Nanobody mutants against a Dysidea avara cystatin-A-like protein

The target was cystatin-A-like isoform X1 from Dysidea avara, possibly a single domain of it.

Target sequence: MTRRKCDPVDPDDPTRFQRCTPPKQATSEIQSIADRVKVDAEKRLGKRFAMYKAIDYETQTVDGLNFKVKVQVSPQTPSYIELVVLRDLMGKYKLIKVESVNS

Starting nanobody (VHH), numbered sequentially along the chain: DVQLVESGGGLVQPGGSLRLSCAASGDSFIPNLMGWYRQAPGKQRELVATIFSDGDAHYADSVKGRFTISRDNAKNTVYLQMNSLRPEDTAVYYCNAVYFLGGGREDNYWGQGTLVTVSS

Predicted complex (target, then binder):
């Protein structure tokens, strides 16, 4: 039995991401979703990312679909951010949360 | 231009099964994301299931274990196998197809809907 700790995805309702699924390897389609919020993520963190490569992701169905995407933003001591991106029922994308994360 | 045509809706008893189909036609590439949404009378439209071009699928909690989304990229067709149907699954089911154009742009297409009624 594989165990994975669930992290809150939606800062306004952290219990919505309680259903744990193992992270899946990011695809070019997940990279496209992450790209849509890159400028917003840079703005919120006060940084310009040296790189921006999606590594893995998880999903949660809400009123739409939340994507929790781990993104590598530096190749040196590899540094990561975690995005929570909502694709709503009308296909609009919103960055719900971004934070720097370990490994 | 892309057109989506849903089929497979109908009346079924609780516990029954239906299979929905949706074909994307037109002069376009394979959709990056296809999905099924539903809207019951007096309610907002909700996500049922989505599937990426590589077959990676995602489901609403209310349908996990009962519904299976699949796609045939050669036919640009998405399917929804609905098993163990319940009265609360009654809704108009809409097909959605999304094409990623690069640069954060996408085209988004919707079908006309197909009615599913689950009633004893």
């Amino acid at each position: 039995m594989t165990r994975r700790k669930c992290d809150p995805v939606d800062p306004d309702d952290p219990t919505r991401f309680q259903r744990c699924t193992p992270p899946k390897q990011a695809t070019s389609e997940i990279q496209s979703i992450a790209d849509r919020v890159k400028v917003d993520a840079e703005k919120r963190l006060g940084k310009r990312f040296a790189m921006y490569k999606a590594i893995d992701y998880e999903t949660q169905t809400v009123d739409g679909l939340n994507f929790k995407v781990k993104v590598q933003v530096s190749p040196q001591t590899p540094s990561y951010i975690e995005l929570v991106v909502l694709r709503d029922l009308m296909g609009k994308y919103k960055l719900i949360k971004v934070e720097s994360v370990n490994s | 231009d892309v057109q989506l045509v849903e089929s497979g809706g109908g009346l079924v008893q609780p516990g029954g099964s239906l299979r929905l189909s949706c074909a994307a036609s037109g002069d376009s590439f394979i959709p990056n994301l296809m999905g099924w949404y539903r809207q019951a009378p007096g309610k907002q439209r909700e996500l049922v299931a989505t599937i990426f071009s590589d077959g990676d699928a995602h489901y609403a909690d209310s349908v996990k274990g009962r519904f299976t989304i699949s796609r045939d990229n050669a036919k640009n067709t998405v399917y929804l196998q609905m098993n163990s149907l319940r009265p609360e699954d009654t809704a108009v089911y809409y097909c959605n197809a999304v094409y990623f154009l690069g640069g954060g742009r996408e085209d988004n297409y919707w079908g006309q809907g197909t009615l599913v009624t689950v009633s004893s």

All structures and binding effects described here were predicted by computation, and none was measured.

The first mutant combined Phe52 to Val and Asp54 to Ser in the binder's CDR2, and it scored below the starting design. Phe52 had rested against target Glu29, Ile30, Ile33 and Phe67, while Asp54 had sat near the like charge of Glu29. The mutant could not be docked reliably. Valine may have been too short for this largely hydrophobic patch, but the swaps were not separated. The starting design remained the current lead.

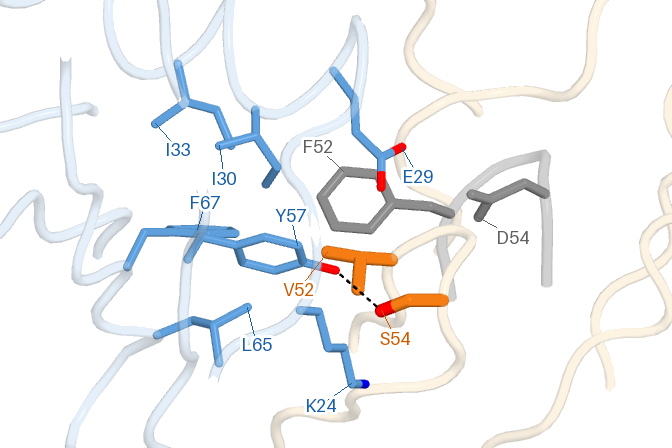
Binder swaps Phe52 to Val and Asp54 to Ser near target Glu29, Ile30, Ile33 and Phe67, with old side chains gray, new ones orange and target residues blue. In every panel, a dashed line is a polar contact in that particular model; only those that persist from model to model count as bonds in the text.

With His58 to Asp in CDR2 and Asp107 to Glu in CDR3, predicted affinity rose sharply. His58 had hydrogen-bonded to target Thr59 and touched Leu65. Asp58 kept these contacts, reached Gln60, and hydrogen-bonded to both the side chain and backbone of Thr61. Residue 107 had no lasting target contact in either form. Elsewhere, binder Val98 and Asn108 engaged target Arg87, and binder Tyr59 lost its backbone bond to Thr61. A small carboxylate plausibly suits this threonine-bearing strand, although neither swap was tested alone. Both were carried into the new lead.

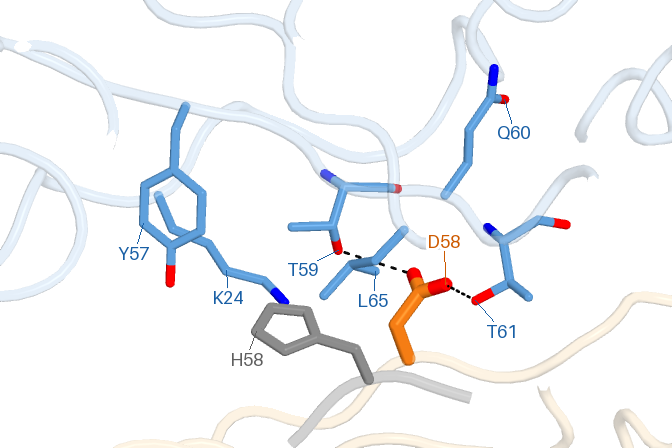
Binder His58 to Asp beside target Thr59, Gln60, Thr61 and Leu65.

Thr50 to Arg, also in CDR2, scored far below the current lead. The threonine had lain against target Leu65, and the mutant had no dependable binding geometry. A long, charged side chain probably fitted poorly against this nonpolar surface, with target Arg87 also nearby. Thr50 was retained.

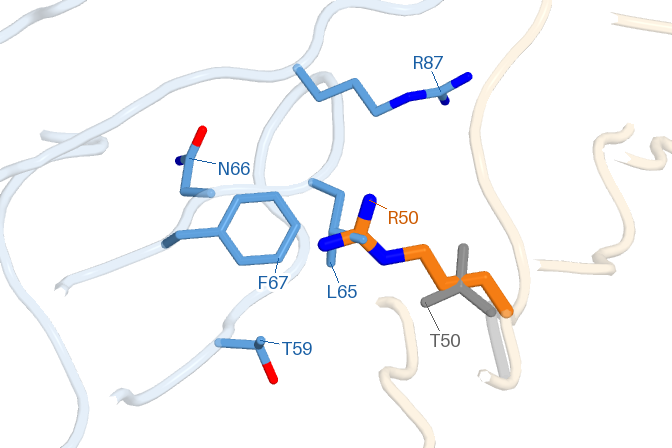
Binder Thr50 to Arg, overlaid on the earlier pose, near target Leu65, Phe67 and Arg87.

Predicted affinity fell steeply when binder Phe52 was changed to His. The phenyl ring had covered target Ile30, Ile33 and Phe67 and touched Glu29, whereas the histidine mutant found no convincing position on the target. The polar imidazole was probably a poor partner for these hydrophobic residues, and the swap was dropped.

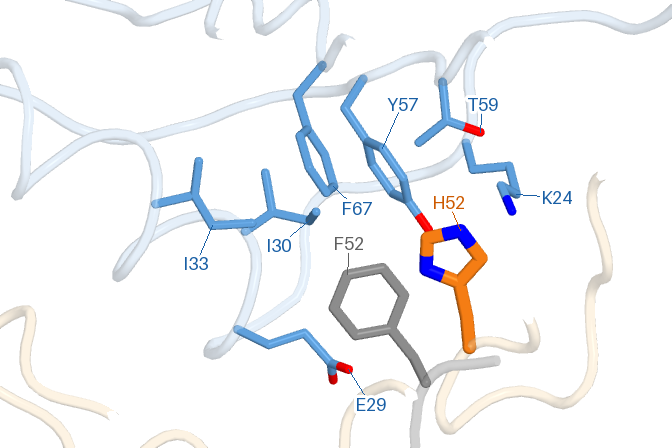
Binder Phe52 to His among target Glu29, Ile30, Ile33 and Phe67.

The CDR3 pair Gly104 to Asp and Glu106 to Leu was expected to hurt binding substantially. The backbone of Gly104 had hydrogen-bonded to target Arg36, and Glu106 had formed salt bridges with Arg36 and Arg87 and a hydrogen bond to Tyr93. No reliable complex emerged. Leucine cannot make those polar interactions, which offers one explanation, but the aspartate may also have disturbed the loop. Neither swap was kept.

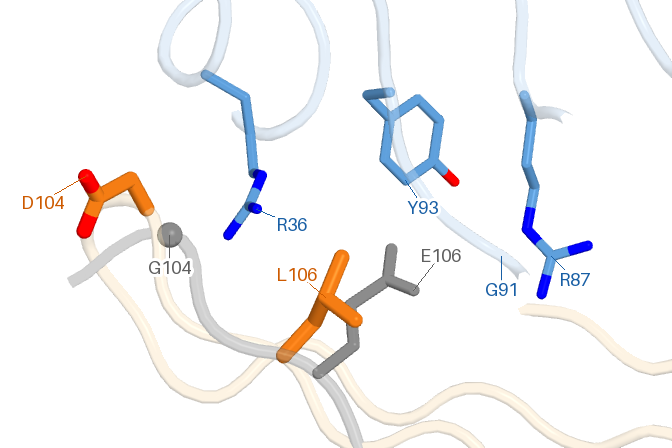
Binder Gly104 to Asp and Glu106 to Leu near target Arg36, Arg87 and Tyr93.

For the single binder swap Glu106 to Arg, predicted affinity was much lower than for the current lead. The swap put a positive charge where a carboxylate had bridged target Arg36 and Arg87, and the mutant's placement was uncertain. Together with the leucine-containing mutant, this suggested that the site needed its negative charge. The lead kept Glu106.

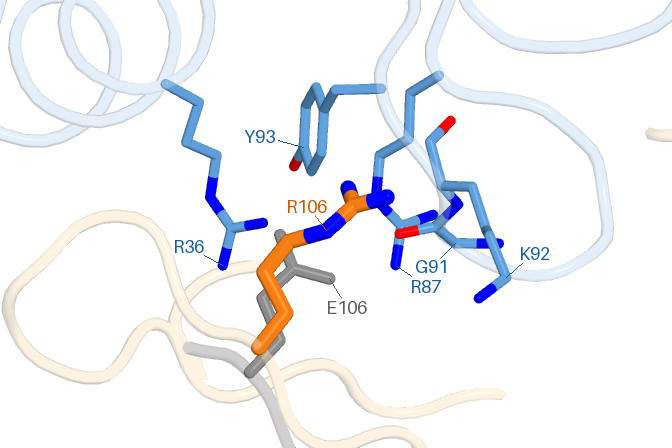
Binder Glu106 to Arg, overlaid on the earlier pose, facing target Arg36, Arg87 and Tyr93.

Val98 to Glu in CDR3 scored above the current lead. Valine had merely leaned on target Arg87. Glutamate formed salt bridges with Arg36 and Arg87 and both contacted and hydrogen-bonded to Tyr93. Binder Tyr37 and Asn96 also gained hydrogen bonds to Arg87, and binder Tyr59 regained its bond to target Thr61, while binder Leu47 and Asp58 gave up some contacts. The basic patch apparently had room for another acid, and this mutant became the lead.

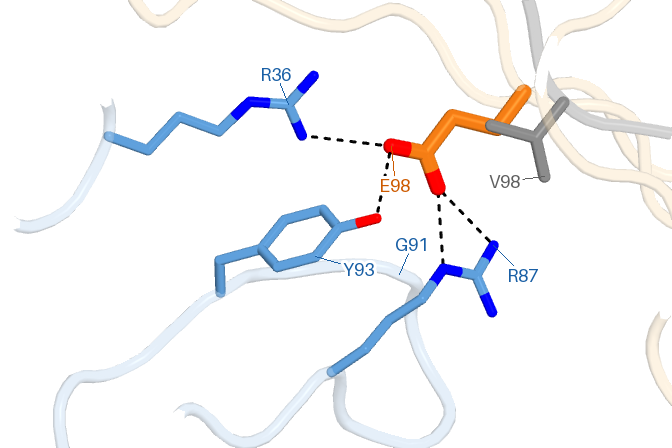
Binder Val98 to Glu with target Arg36, Arg87 and Tyr93.

Combining Ser53 to Arg in CDR2 with Glu98 to Tyr in CDR3 lowered predicted affinity greatly. Ser53 had hydrogen-bonded to target Glu29, and Glu98 had paired with Arg36 and Arg87. The mutant yielded no trustworthy pose. Crowding at position 53, or a bulky neutral ring replacing the acid at 98, could have been responsible. Both swaps were discarded.

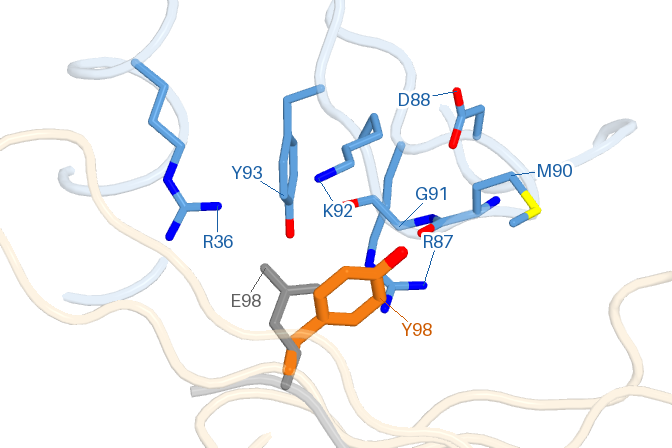
Binder Glu98 to Tyr, overlaid on the earlier pose, near target Arg36, Arg87 and Tyr93.

Phe100 to Trp in CDR3 scored far below the current lead. Both rings lay on the target helix at Glu29, Ser32, Ile33 and Arg36, so the local contacts did not explain the decline. The losses were elsewhere: binder Asn32 no longer hydrogen-bonded to target Glu29, nor binder Asn108 to the backbone of target Gly91, and binder Trp110 left target Met90. The larger indole may have nudged the surrounding interface out of alignment. Phe100 stayed.

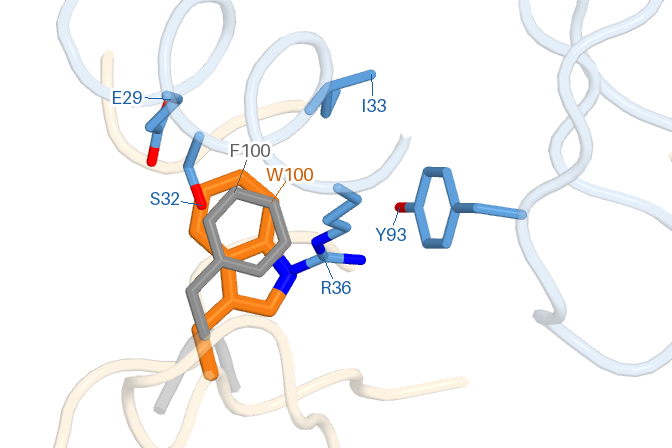
Binder Phe100 to Trp against target Glu29, Ser32, Ile33 and Arg36.

Predicted affinity was lower with Asn32 to His in the binder's CDR1. Histidine still touched target Glu29 but lacked the hydrogen bond that asparagine had made. Binder Phe52 also drew away from Glu29, Ile30 and Ile33, although binder Gly104 gained a backbone bond to target Arg36. The compact amide seemed better shaped to donate a hydrogen bond here, and the lead was unchanged.

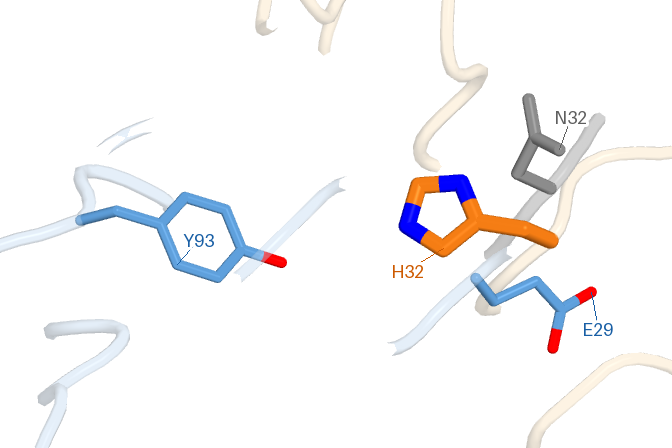
Binder Asn32 to His beside target Glu29.

Binder Phe52 to His, now tested in the lead containing Glu98, again scored far lower. Phenylalanine's contacts with target Glu29, Ile30, Ile33 and Phe67 gave way to an unreliable model of the complex. The added acid in CDR3 evidently did not compensate for a polar ring at this patch, and the swap was set aside.

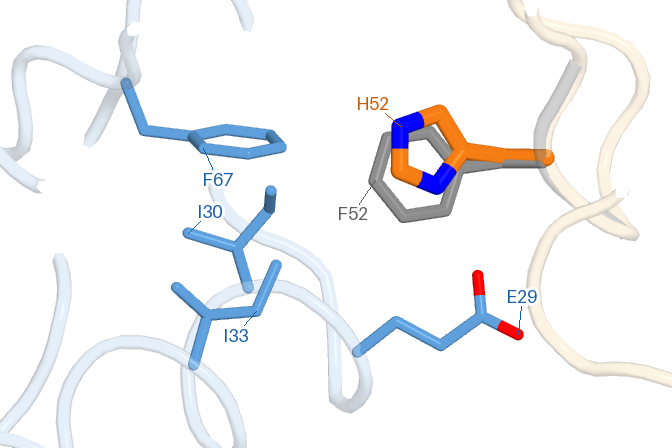
Binder Phe52 to His, overlaid on the earlier pose, with target Glu29, Ile30, Ile33 and Phe67.

Ser53 to Arg in CDR2, paired with Asn108 to Asp in CDR3, caused a large fall in predicted affinity. Ser53 had bonded to target Glu29, and Asn108 to Arg87 and the backbone of Gly91. Although each new charge was opposite to that of a nearby target residue, no credible pose resulted. Arginine may have been too large, or aspartate may have lacked a needed hydrogen-bond donor. Neither swap was carried forward.

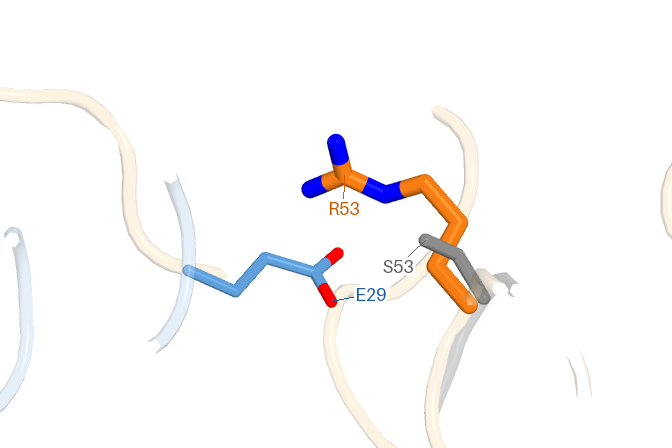
Binder Ser53 to Arg, overlaid on the earlier pose, next to target Glu29.

Predicted affinity rose with Phe52 to Leu in CDR2. Leucine only grazed target Glu29, Ile30 and Tyr57, in place of the ring's fuller contact with Glu29, Ile30, Ile33 and Phe67, so local packing did not account for the gain. However, binder Leu47 regained target Leu65, and binder Asp58 regained Gln60 and the Thr61 backbone, while binder Tyr59 lost its bond to Thr61. Leucine, nonpolar unlike histidine and longer than valine, may have let CDR2 settle against the target strand. The mutant became the current lead.

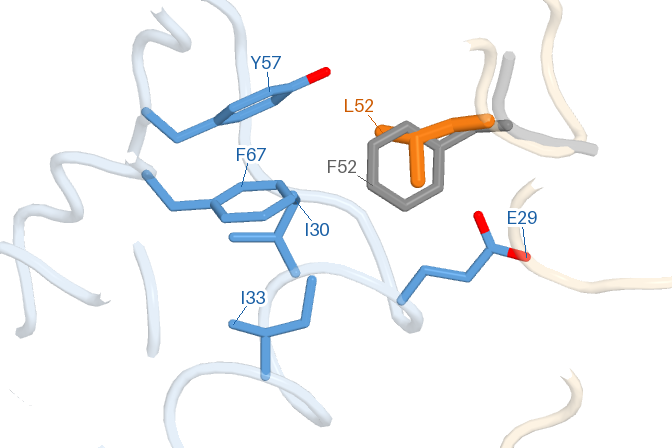
Binder Phe52 to Leu near target Glu29, Ile30, Ile33, Tyr57 and Phe67.

The mutant with Asp58 to His in CDR2 and Phe100 to Asp in CDR3 scored below the current lead. His58 kept target Thr59 and Leu65 but lost Gln60 and Thr61. Asp100 exchanged broad packing on the target helix for a hydrogen bond to Ser32 and a salt bridge with Arg36. Binder Asn32 lost its bond to target Glu29, and binder Leu47 and Thr50 left target Leu65. The new polar contacts apparently did not cover these losses, though neither swap could be singled out. The lead was retained.

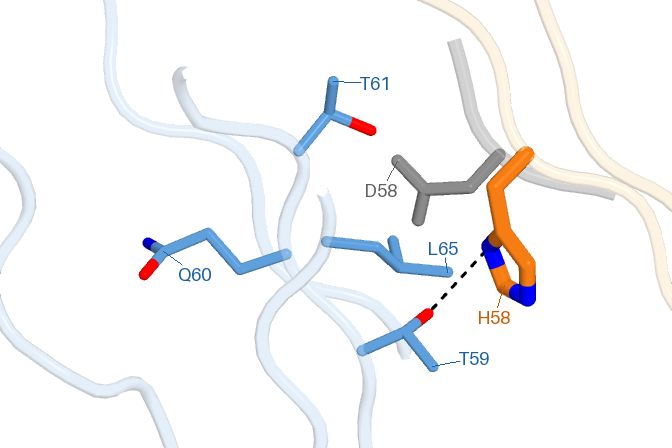
Binder Asp58 to His along target Thr59, Gln60, Thr61 and Leu65.

Gly104 to Glu in CDR3 left predicted affinity essentially unchanged. Both residues only brushed target Arg36. Binder Glu98 recovered a salt bridge with Arg36 that the lead had lost, while binder Glu106 slipped off target Tyr93. Position 104 appeared peripheral enough to tolerate an acid without benefiting, which pointed tentatively to Leu106 as the problem in the earlier double mutant. Glycine was kept.

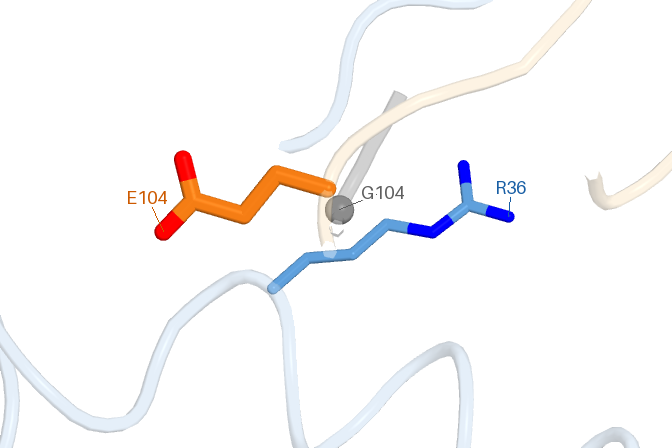
Binder Gly104 to Glu near target Arg36.

Asp56 to Val in CDR2 was expected to hurt binding. Aspartate had formed a salt bridge with target Lys24 and a hydrogen bond to Tyr57, whereas valine only rested against Lys24. Binder Tyr59 regained its backbone bond to target Thr61, but this seemingly did not make up for the missing carboxylate. Asp56 remained in the lead.

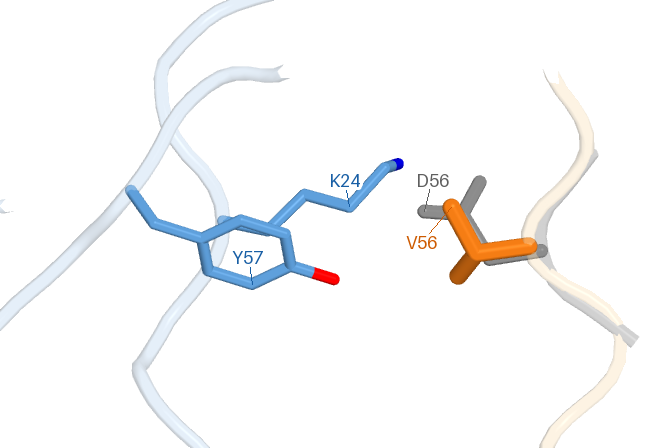
Binder Asp56 to Val with target Lys24 and Tyr57, the old binder overlaid on the new pose.

With Asn32 to Leu in CDR1, predicted affinity was much lower. Leucine touched target Glu29 but could not hydrogen-bond to it. Binder Phe100 also lost contact with Glu29, and binder Glu106 with target Tyr93, although binder Glu98 paired with target Arg36. As with histidine, contact without the hydrogen bond seemed insufficient, and the swap was rejected.

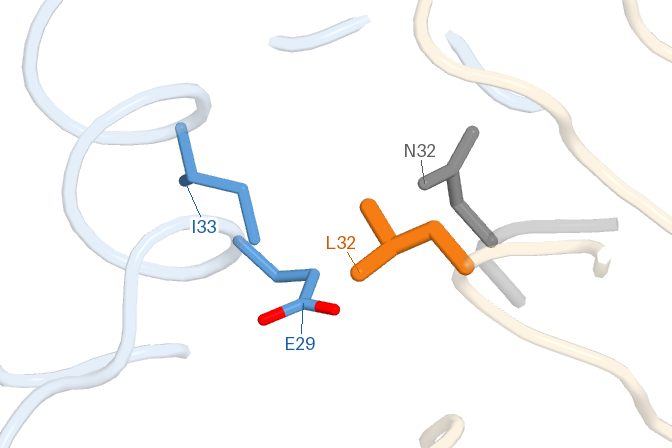
Binder Asn32 to Leu near target Glu29 and Ile33.

Ser53 to Phe in CDR2 scored far below the current lead. It removed the hydroxyl that had bonded to target Glu29, and the mutant could not be placed with confidence. Both Arg53 double mutants had behaved similarly, consistent with a site that needs a small polar side chain. Ser53 was retained.

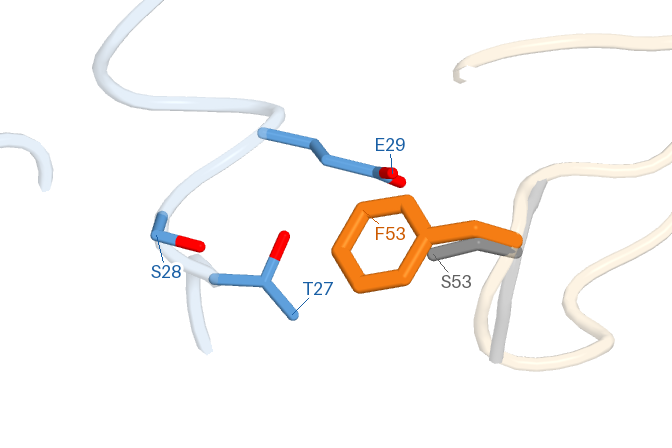
Binder Ser53 to Phe, overlaid on the earlier pose, beside target Thr27, Ser28 and Glu29.

Phe100 to Val in CDR3 brought a steep drop in predicted affinity. Where the ring had spanned target Glu29, Ser32, Ile33 and Arg36, valine made only glancing contact with Ser32 and Arg36. The binder shifted on the target, and its Asn32 lost the hydrogen bond to Glu29, as in the Trp100 and Asp100 mutants. Phenylalanine's size and shape probably held this region in register, and it was kept.

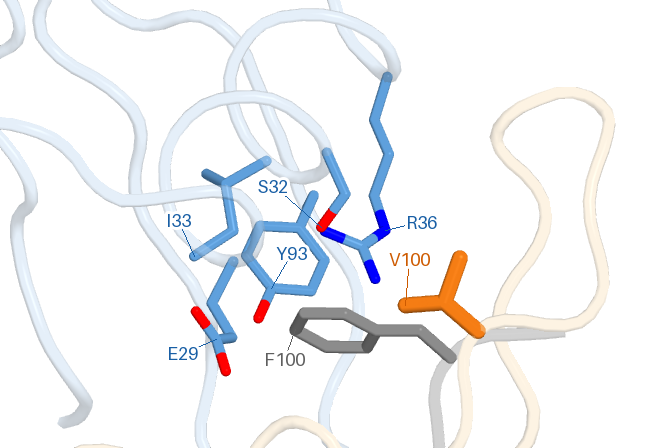
Binder Phe100 to Val at target Glu29, Ser32, Ile33 and Arg36.

The best design overall was therefore the Leu52 lead, which carried Phe52 to Leu, His58 to Asp, Val98 to Glu and Asp107 to Glu. It scored far above the starting nanobody, and its interface was predicted with confidence.

Final sequence: DVQLVESGGGLVQPGGSLRLSCAASGDSFIPNLMGWYRQAPGKQRELVATILSDGDADYADSVKGRFTISRDNAKNTVYLQMNSLRPEDTAVYYCNAEYFLGGGREENYWGQGTLVTVSS

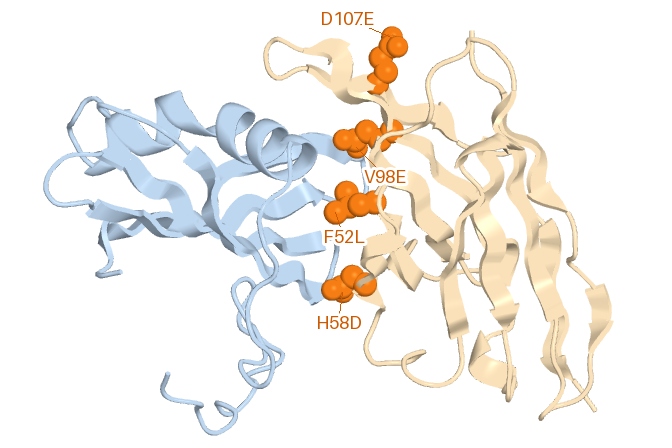
The final complex, with the target pale blue, the binder pale orange and the side chains that differ from the start shown as orange spheres.

The predictions favored a binder that met the target's positive charges with acids: Glu98 and Glu106 at the patch formed by target Arg36, Arg87 and Tyr93, and Asp56 at target Lys24. Binder Tyr37, Asn96 and Asn108 added hydrogen bonds to Arg87. Target Glu29 was best served by small hydrogen-bond donors, binder Asn32 and Ser53, and the adjoining helix face by phenylalanine at binder position 100. Leucine was preferred at binder position 52. Along the target strand, the favored designs had Asp58 bonding to Thr59 and Thr61, with Leu47 and Thr50 against target Leu65.

The same predictions argued against arginine at binder positions 50 and 106, histidine at 52, bulky residues at 53, and loss of the acid at 56. They also disfavored histidine or leucine at 32 and either tryptophan or valine at 100, all of which cost Asn32's hydrogen bond to target Glu29.